# Design review: an antibody Fv against an S1 motif domain-containing protein

Target, an S1 motif domain-containing protein from Actinomycetes: MGSLVVGRVVAIFNWGVIVDIGLSKVGLIDALYVDDEDKYEPGAEVAAYLESLDSMKDKYILRPPHQTSLAERLRNKGYDV

Starting Fv, heavy (HC) and light (LC) variable domains: VH: QVQLQQPGAELVKPGASVKLSCKASGYTFIDYSINWVKQRPGQGLEWIGNIITFNGKTNYNERFKSKATLTVDTSSSTAYMQLSSLTSDDSAVYYCAREEGDPGGFDYWGQGTLVTVSA VL: EIVMTQAAPSVPVTPGESVSISCRSSKSLEVADGTYYLYWFLQRPGQSPQLLIYRNSNRASGVPDRFSGSGSGTAFTLRISRVEAEDVGVYYCLQEFYRQATFGAGTKLELK

In silico complex, binder last:
Amino acid sequence: MGSLVVGRVVAIFNWGVIVDIGLSKVGLIDALYVDDEDKYEPGAEVAAYLESLDSMKDKYILRPPHQTSLAERLRNKGYDV
Amino acid sequence: QVQLQQPGAELVKPGASVKLSCKASGYTFIDYSINWVKQRPGQGLEWIGNIITFNGKTNYNERFKSKATLTVDTSSSTAYMQLSSLTSDDSAVYYCAREEGDPGGFDYWGQGTLVTVSA
Amino acid sequence: EIVMTQAAPSVPVTPGESVSISCRSSKSLEVADGTYYLYWFLQRPGQSPQLLIYRNSNRASGVPDRFSGSGSGTAFTLRISRVEAEDVGVYYCLQEFYRQATFGAGTKLELK
């Protein structure tokens, strides 16, 4: 985990972006990692860090290289993570 | 015991605005988004938009971009929708609904607020 | 931009029978792993909508096993076996692709 992977966007939802990363499970970029400047389109190639496997969602959790971690973003908003 | 509490009714005049509330309880508010749905009497469901409670980002149905404004107050676990420039076409029940990220879908709904626009 | 079509505005049924409710999308709802992001809701008379099925074939918590979802590509079906009186209401399909949620127009399940 923590490896940089390259994948292709397959679906875009309000809650996140689904990425085919060539593994048995798809990747998920959480909507919290998607800023207004981030223009994800179906079929686009993306690079992201593989942070974890979320067994409840059955997906690899991905973080784009230009984003700070979700734990850090929550701490910056005063949540205890 | 997840609950989304909405006021039952609002009576408003044409041309006015109304701010509808949706108070969440029984879960961690910032972990879920809130969707808003319109239903005119005897009609189907029409999605208005959503708000990501963590950061306040919104996505709107194009039809509602000039009509609805979605906000949140995380300190009170409350989502709001303001409807502007009300007309009789805005008379409807308005639901708020919670959405977990993946798998998606609207798993808990408020009971809805009946908005009546009447002179 | 994705249109959701429920061609039947109502479906009559006798209690104890099985019925199917159809929904079609104007574009595929498949993601790369072969799953479909399509949702079904029931709105009973005078009630808020209730999530029945998520991701085409998964029952939401508390939903009886006589409800099942299936389909692929652009064609989806909600099947209700052994219909009961409490199943009366309007059934809606939903998609959320492109950060836009779209309901079908609804199919009313009517007894008799």
């Amino acid at each position: 985990m923590g490896s940089l992977v390259v994948g292709r966007v397959v679906a875009i939802f309000n809650w996140g972006v689904i990425v085919d990363i060539g593994l048995s499970k798809v990747g998920l970029i959480d909507a919290l990692y998607v800023d207004d400047e981030d223009k994800y389109e179906p079929g686009a190639e993306v690079a992201a860090y593989l942070e974890s496997l979320d067994s409840m969602k059955d997906k690899y959790i991905l973080r784009p290289p230009h984003q700070t971690s979700l734990a850090e973003r929550l701490r910056n908003k005063g949540y205890d993570v | 015991q997840v609950q989304l509490q909405q006021p039952g009714a609002e009576l408003v005049k044409p041309g006015a605005s109304v701010k509808l509330s949706c108070k969440a309880s029984g879960y961690t508010f910032i972990d879920y988004s809130i969707n808003w749905v319109k239903q005119r009497p005897g009609q189907g469901l029409e999605w208005i938009g959503n708000i990501i409670t963590f950061n306040g980002k919104t996505n709107y149905n194009e039809r509602f971009k000039s009509k609805a404004t979605l906000t949140v107050d995380t300190s009170s676990s409350t989502a709001y929708m303001q409807l502007s420039s009300l007309t009789s076409d805005d008379s409807a029940v308005y639901y708020c609904a919670r959405e977990e990220g993946d798998p998606g879908g609207f798993d808990y709904w408020g009971q809805g607020t009946l908005v009546t626009v009447s002179a | 931009e994705i249109v959701m079509t429920q061609a039947a505005p109502s479906v009559p049924v006798t209690p104890g029978e099985s019925v199917s409710i159809s929904c079609r999308s104007s574009k595929s709802l498949e993601v790369a792993d072969g799953t479909y992001y399509l949702y079904w809701f029931l709105q009973r008379p005078g009630q808020s909508p209730q999530l029945l099925i998520y991701r085409n074939s998964n029952r939401a918590s508390g939903v009886p096993d006589r409800f099942s979802g299936s389909g692929s590509g652009t064609a989806f079906t909600l099947r209700i076996s052994r219909v009961e009186a409490e199943d009366v209401g309007v059934y809606y399909c939903l998609q959320e692709f492109y950060r836009q949620a779209t309901f079908g127009a609804g199919t009313k399940l009517e007894l008799k």

The site centered on target residues Ile12 to Trp15, flanked by Asp36, Lys57, Lys59 and a helical patch around Leu74. Residues without an HC or LC label belong to the target, and antibody numbering is sequential along each chain. Every structure and outcome here was computed rather than measured.

## Design 1

LC p.Tyr37Lys greatly weakened predicted binding. In CDR-L1, the tyrosine had rested against Phe13 and Trp15 and hydrogen-bonded to Lys59. The variant had no reliable pose, plausibly because lysine removed aromatic packing and brought positive charge near Lys59.

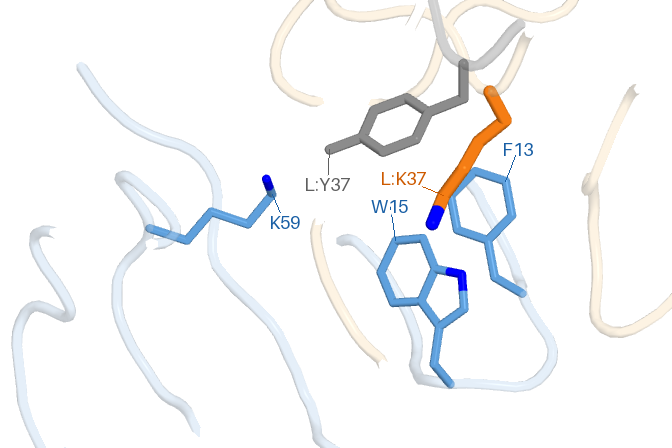
LC p.Tyr37Lys overlaid on the earlier pose near Phe13, Trp15 and Lys59, with the old side chain gray, the new orange and target residues blue. Dashes in these pictures mark polar contacts in a single prediction; the description keeps to bonds found in a majority of the models.

## Design 2

HC p.Lys57His/p.Gly101Phe/p.Asp102Leu was a large predicted regression from the working design. HC Lys57 (CDR-H2) had formed a salt bridge with Asp36. In CDR-H3, HC Gly101 had grazed Trp15 and HC Asp102 had paired with Lys59. No dependable pose emerged, and the replacements' effects could not be separated.

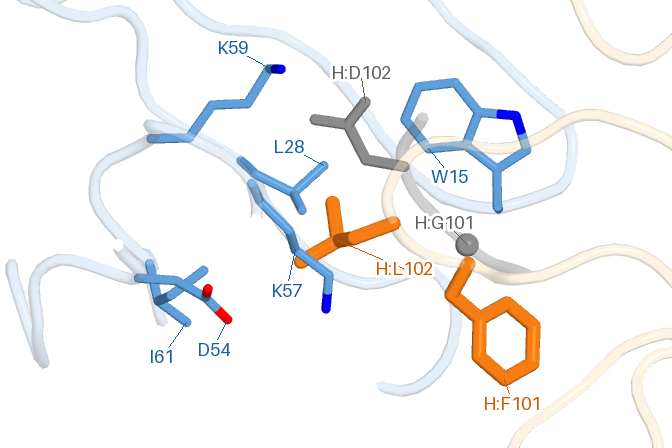
HC p.Gly101Phe/p.Asp102Leu overlaid on the earlier pose near Trp15, Lys57 and Lys59.

## Design 3

The LC p.Arg99Asn variant showed sharply reduced predicted binding. This CDR-L3 arginine had lain along Ile12, Phe13 and Asn14, with a backbone-to-backbone hydrogen bond to Ile12. The variant's placement was uncertain; asparagine may have been too short to cover that stretch.

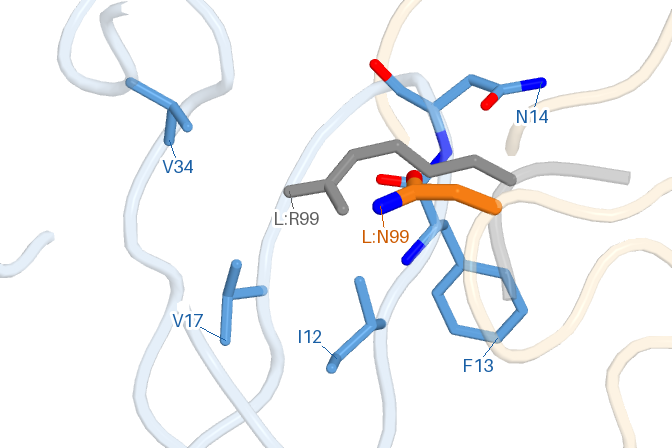
LC p.Arg99Asn beside Ile12, Phe13 and Asn14.

## Design 4

With HC p.Gly104Trp and LC p.Val31Leu/p.Tyr37Gln, predicted target engagement fell far below that of the working design. HC Gly104 had brushed Trp15, and LC Val31 the strand surface around Phe13. No reliable pose remained. Losing LC Tyr37 echoed design 1, but added bulk at the other positions could also have contributed.

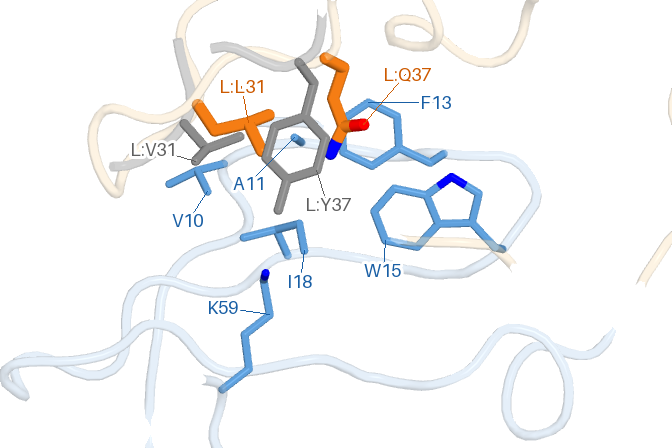
LC p.Val31Leu/p.Tyr37Gln overlaid on the earlier pose near Phe13, Trp15, Ile18 and Lys59.

## Design 5

LC p.Arg99Lys severely weakened predicted binding and left the pose unresolved. Lysine kept the charge and much of the length. Together with design 3, this suggested that the fit along Ile12 to Asn14 depended on arginine's full reach or flat guanidinium group.

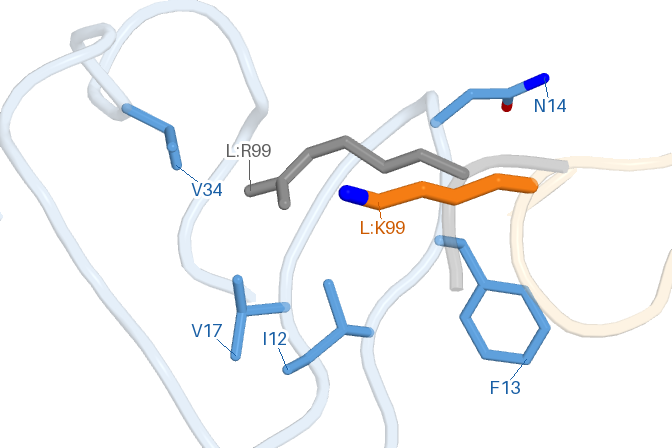
LC p.Arg99Lys beside Ile12, Phe13 and Asn14.

## Design 6

HC p.Ile30Met with LC p.Val31Trp/p.Arg99Asn was a major predicted step back. HC Ile30 (CDR-H1) had contacted Tyr79, while LC Val31 had only skimmed the target. The model found no convincing pose. Asparagine at LC 99 had been similarly damaging alone, so little could be learned about its companions.

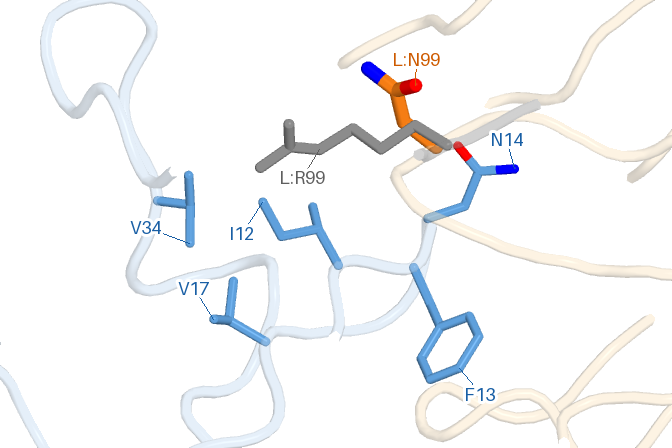
LC p.Arg99Asn overlaid on the earlier pose near Ile12, Phe13 and Asn14.

## Design 7

The HC p.Lys57Tyr variant showed reduced predicted binding. Tyrosine still touched Asp36 but could not replace lysine's salt bridge, suggesting that this acidic loop preferred a positive partner.

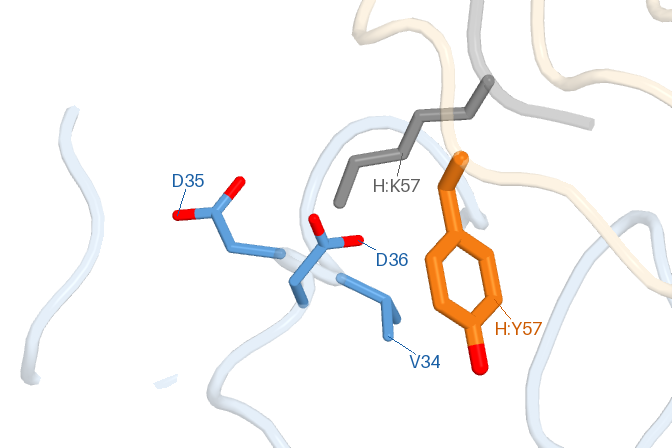
HC p.Lys57Tyr beside Val34, Asp35 and Asp36.

## Design 8

Under LC p.Tyr98Leu, predicted engagement was comparable to that of the working design. Leucine preserved both the backbone hydrogen bond to Ile12 and the contact with Pro42, so the CDR-L3 ring appeared dispensable. The replacement was not kept.

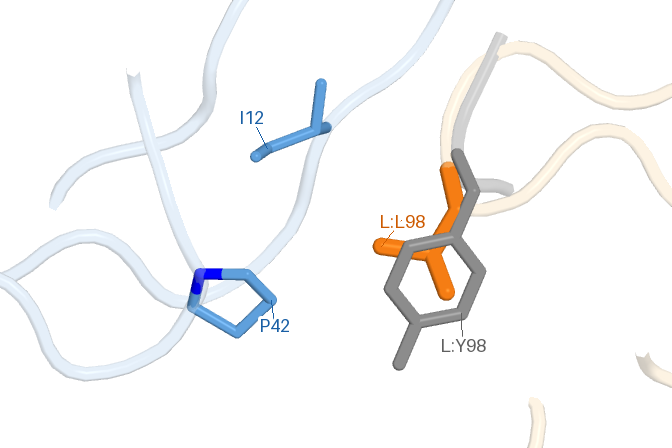
LC p.Tyr98Leu beside Ile12 and Pro42.

## Design 9

HC p.Asn50Gln/p.Asn55Val/p.Glu99Pro weakened predicted binding. In CDR-H2, HC Gln50 added a hydrogen bond to Asn14, but HC Asn59 lost its own, and HC Val55 remained peripheral. In CDR-H3, HC Pro99 gave up glutamate's contact with Trp15, and HC Asp102 left Trp15 and Lys57. Proline may have reshaped the loop, though it was not tested alone.

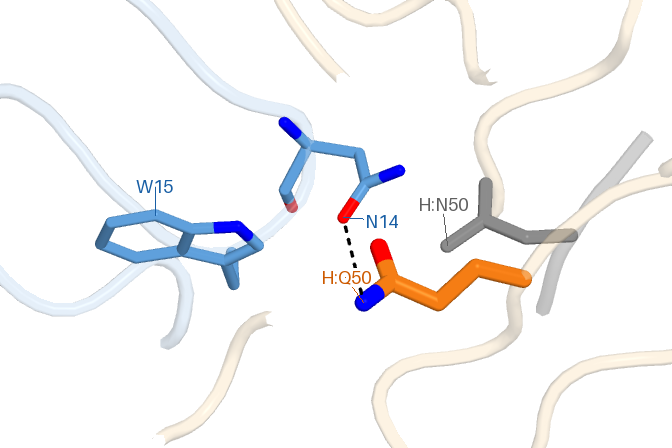
HC p.Asn50Gln beside Asn14 and Trp15.

## Design 10

HC p.Asp102Gly was a predicted improvement and became the working design. Aspartate's salt bridge with Lys59 and packing against Trp15 and Lys57 gave way to a backbone hydrogen bond with Lys59. Nearby, HC Glu100 and the HC Gly101 backbone engaged Lys57. Glycine probably let CDR-H3 settle into a fit worth more than the lost ion pair.

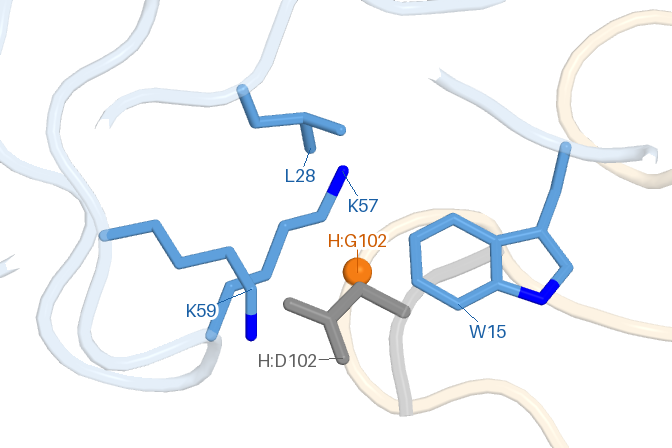
HC p.Asp102Gly among Trp15, Leu28, Lys57 and Lys59.

## Design 11

The HC p.Glu100Met variant showed improved predicted binding and was carried forward. Glutamate had touched Lys57 without a salt bridge; methionine reached both Lys57 and Met56, perhaps suiting their nonpolar portions better. HC Gly101 lost its bond to Lys57, while HC Asn50 and HC Asn55 gained hydrogen bonds to Asn14 and the Val34 backbone, respectively.

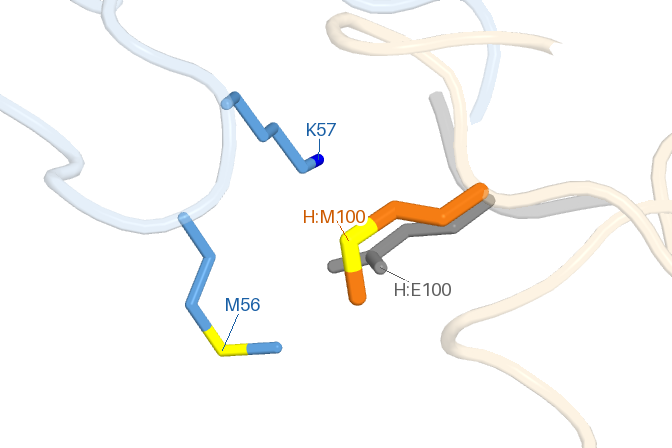
HC p.Glu100Met beside Met56 and Lys57.

## Design 12

With HC p.Asn35Tyr and LC p.Asp33Pro/p.Arg99Gln, predicted engagement dropped steeply, leaving no trustworthy pose. HC Asn35 had grazed Asn14, LC Asp33 had touched Val26, and LC Arg99 had by then added a salt bridge with Glu37. Removing the arginine was a likely cause, given designs 3 and 5, but was not isolated.

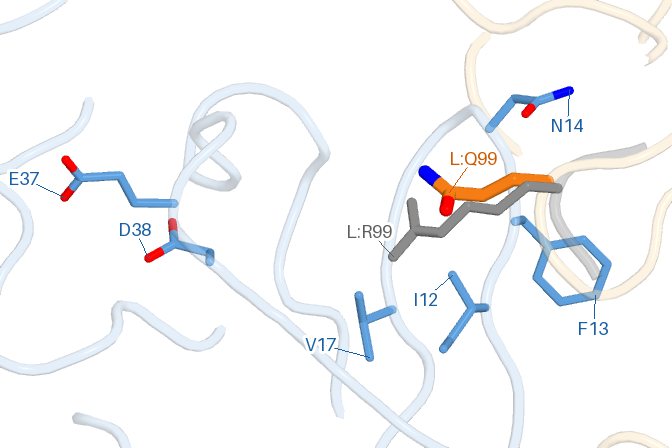
LC p.Arg99Gln near Ile12, Phe13, Asn14 and Glu37.

## Design 13

HC p.Ile30Ser/p.Asp31Glu/p.Tyr32Asn weakened predicted binding. In CDR-H1, HC Ser30 added a hydrogen bond to Tyr79 and HC Glu31 reached Leu74, while HC Asn32 lost tyrosine's light touch on Leu32. Other contacts shifted both ways and did not clearly explain the decline.

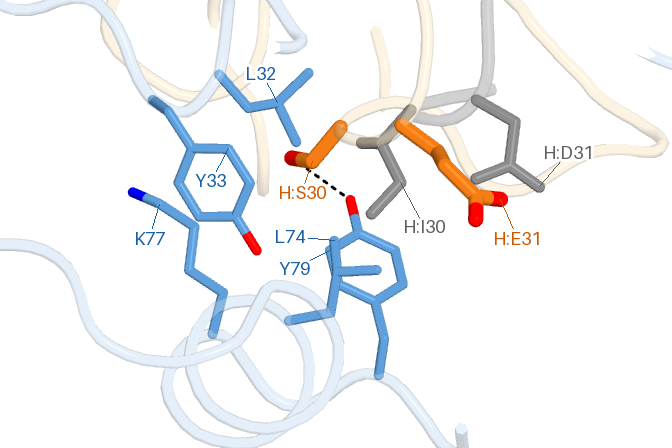
HC p.Ile30Ser/p.Asp31Glu near Leu32, Leu74 and Tyr79.

## Design 14

HC p.Lys57Arg/p.Gly101Arg/p.Pro103Glu was a predicted advance and became the working design. HC Lys57 had shifted to pair with Glu37 and Asp38; arginine instead paired with Asp36, lay against Val34 and Asp35, and hydrogen-bonded to the Asp35 backbone. HC Arg101 turned a marginal position into a salt bridge with Asp30. HC Glu103 kept proline's contact with Lys57 and added a salt bridge with Lys59. Charge complementarity plausibly explained the gain, but no single replacement could be credited.

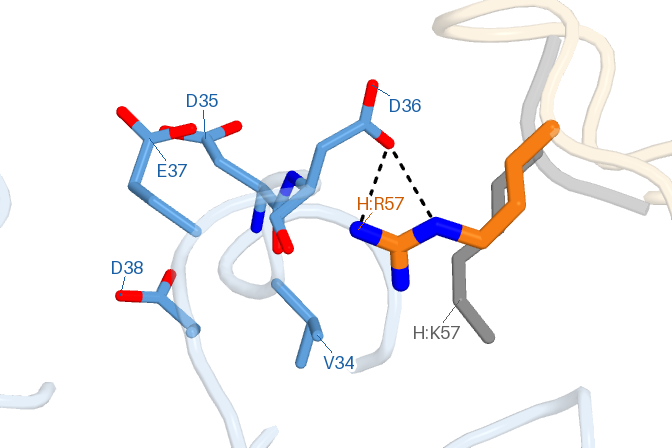
HC p.Lys57Arg beside the stretch from Val34 to Asp38.

## Design 15

The LC p.Asp33Asn variant showed essentially unchanged predicted binding and was not kept. This CDR-L1 position traded contacts with Lys25 and Val26 for a hydrogen bond to the Ser24 backbone, suggesting that its charge mattered little.

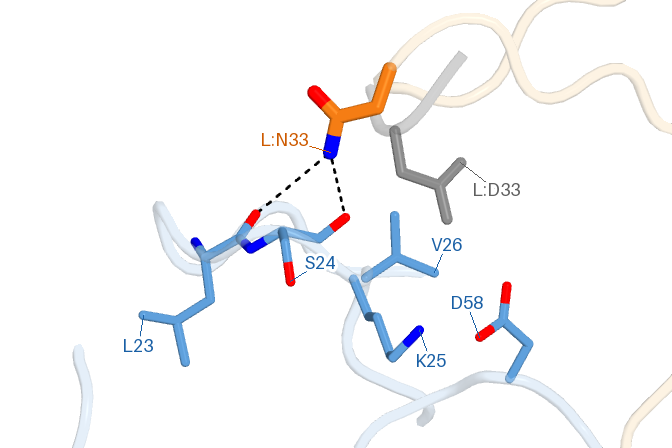
LC p.Asp33Asn beside Ser24, Lys25 and Val26.

## The resulting Fv

Design 14 was the best overall, with a confidently modelled interface and far better predicted binding than the start. It carried HC p.Lys57Arg/p.Glu100Met/p.Gly101Arg/p.Asp102Gly/p.Pro103Glu and an unchanged LC.

Final sequence: VH: QVQLQQPGAELVKPGASVKLSCKASGYTFIDYSINWVKQRPGQGLEWIGNIITFNGRTNYNERFKSKATLTVDTSSSTAYMQLSSLTSDDSAVYYCAREMRGEGGFDYWGQGTLVTVSA VL: EIVMTQAAPSVPVTPGESVSISCRSSKSLEVADGTYYLYWFLQRPGQSPQLLIYRNSNRASGVPDRFSGSGSGTAFTLRISRVEAEDVGVYYCLQEFYRQATFGAGTKLELK

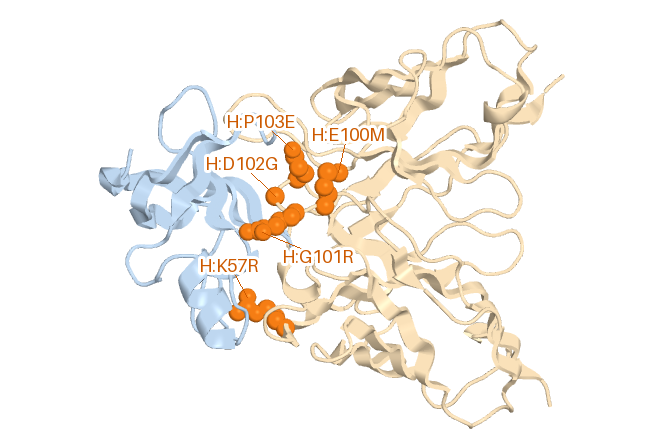
The final complex, with the target pale blue, the binder pale orange and side chains differing from the start as orange spheres.

## What the predictions favored

At the center, the predictions favored aromatic LC Tyr37 against Phe13 and Trp15, and arginine specifically at LC 99 along Ile12 to Asn14. LC 98 bonded to Ile12 through its backbone and accepted leucine. HC Phe54 covered Leu32 and the helix bearing Leu74, but was never varied.

Around that center, they favored glycine at HC 102 and methionine at HC 100, although the methionine's contacts did not persist in the final model. As a group, they favored positive side chains at HC 57 and HC 101, facing Asp36 and Asp30, with an acid at HC 103 facing Lys59.

They argued against replacing LC Tyr37 or LC Arg99, even with lysine, against removing the charge at HC 57, and against judging a replacement solely by the hydrogen bonds or salt bridges it made.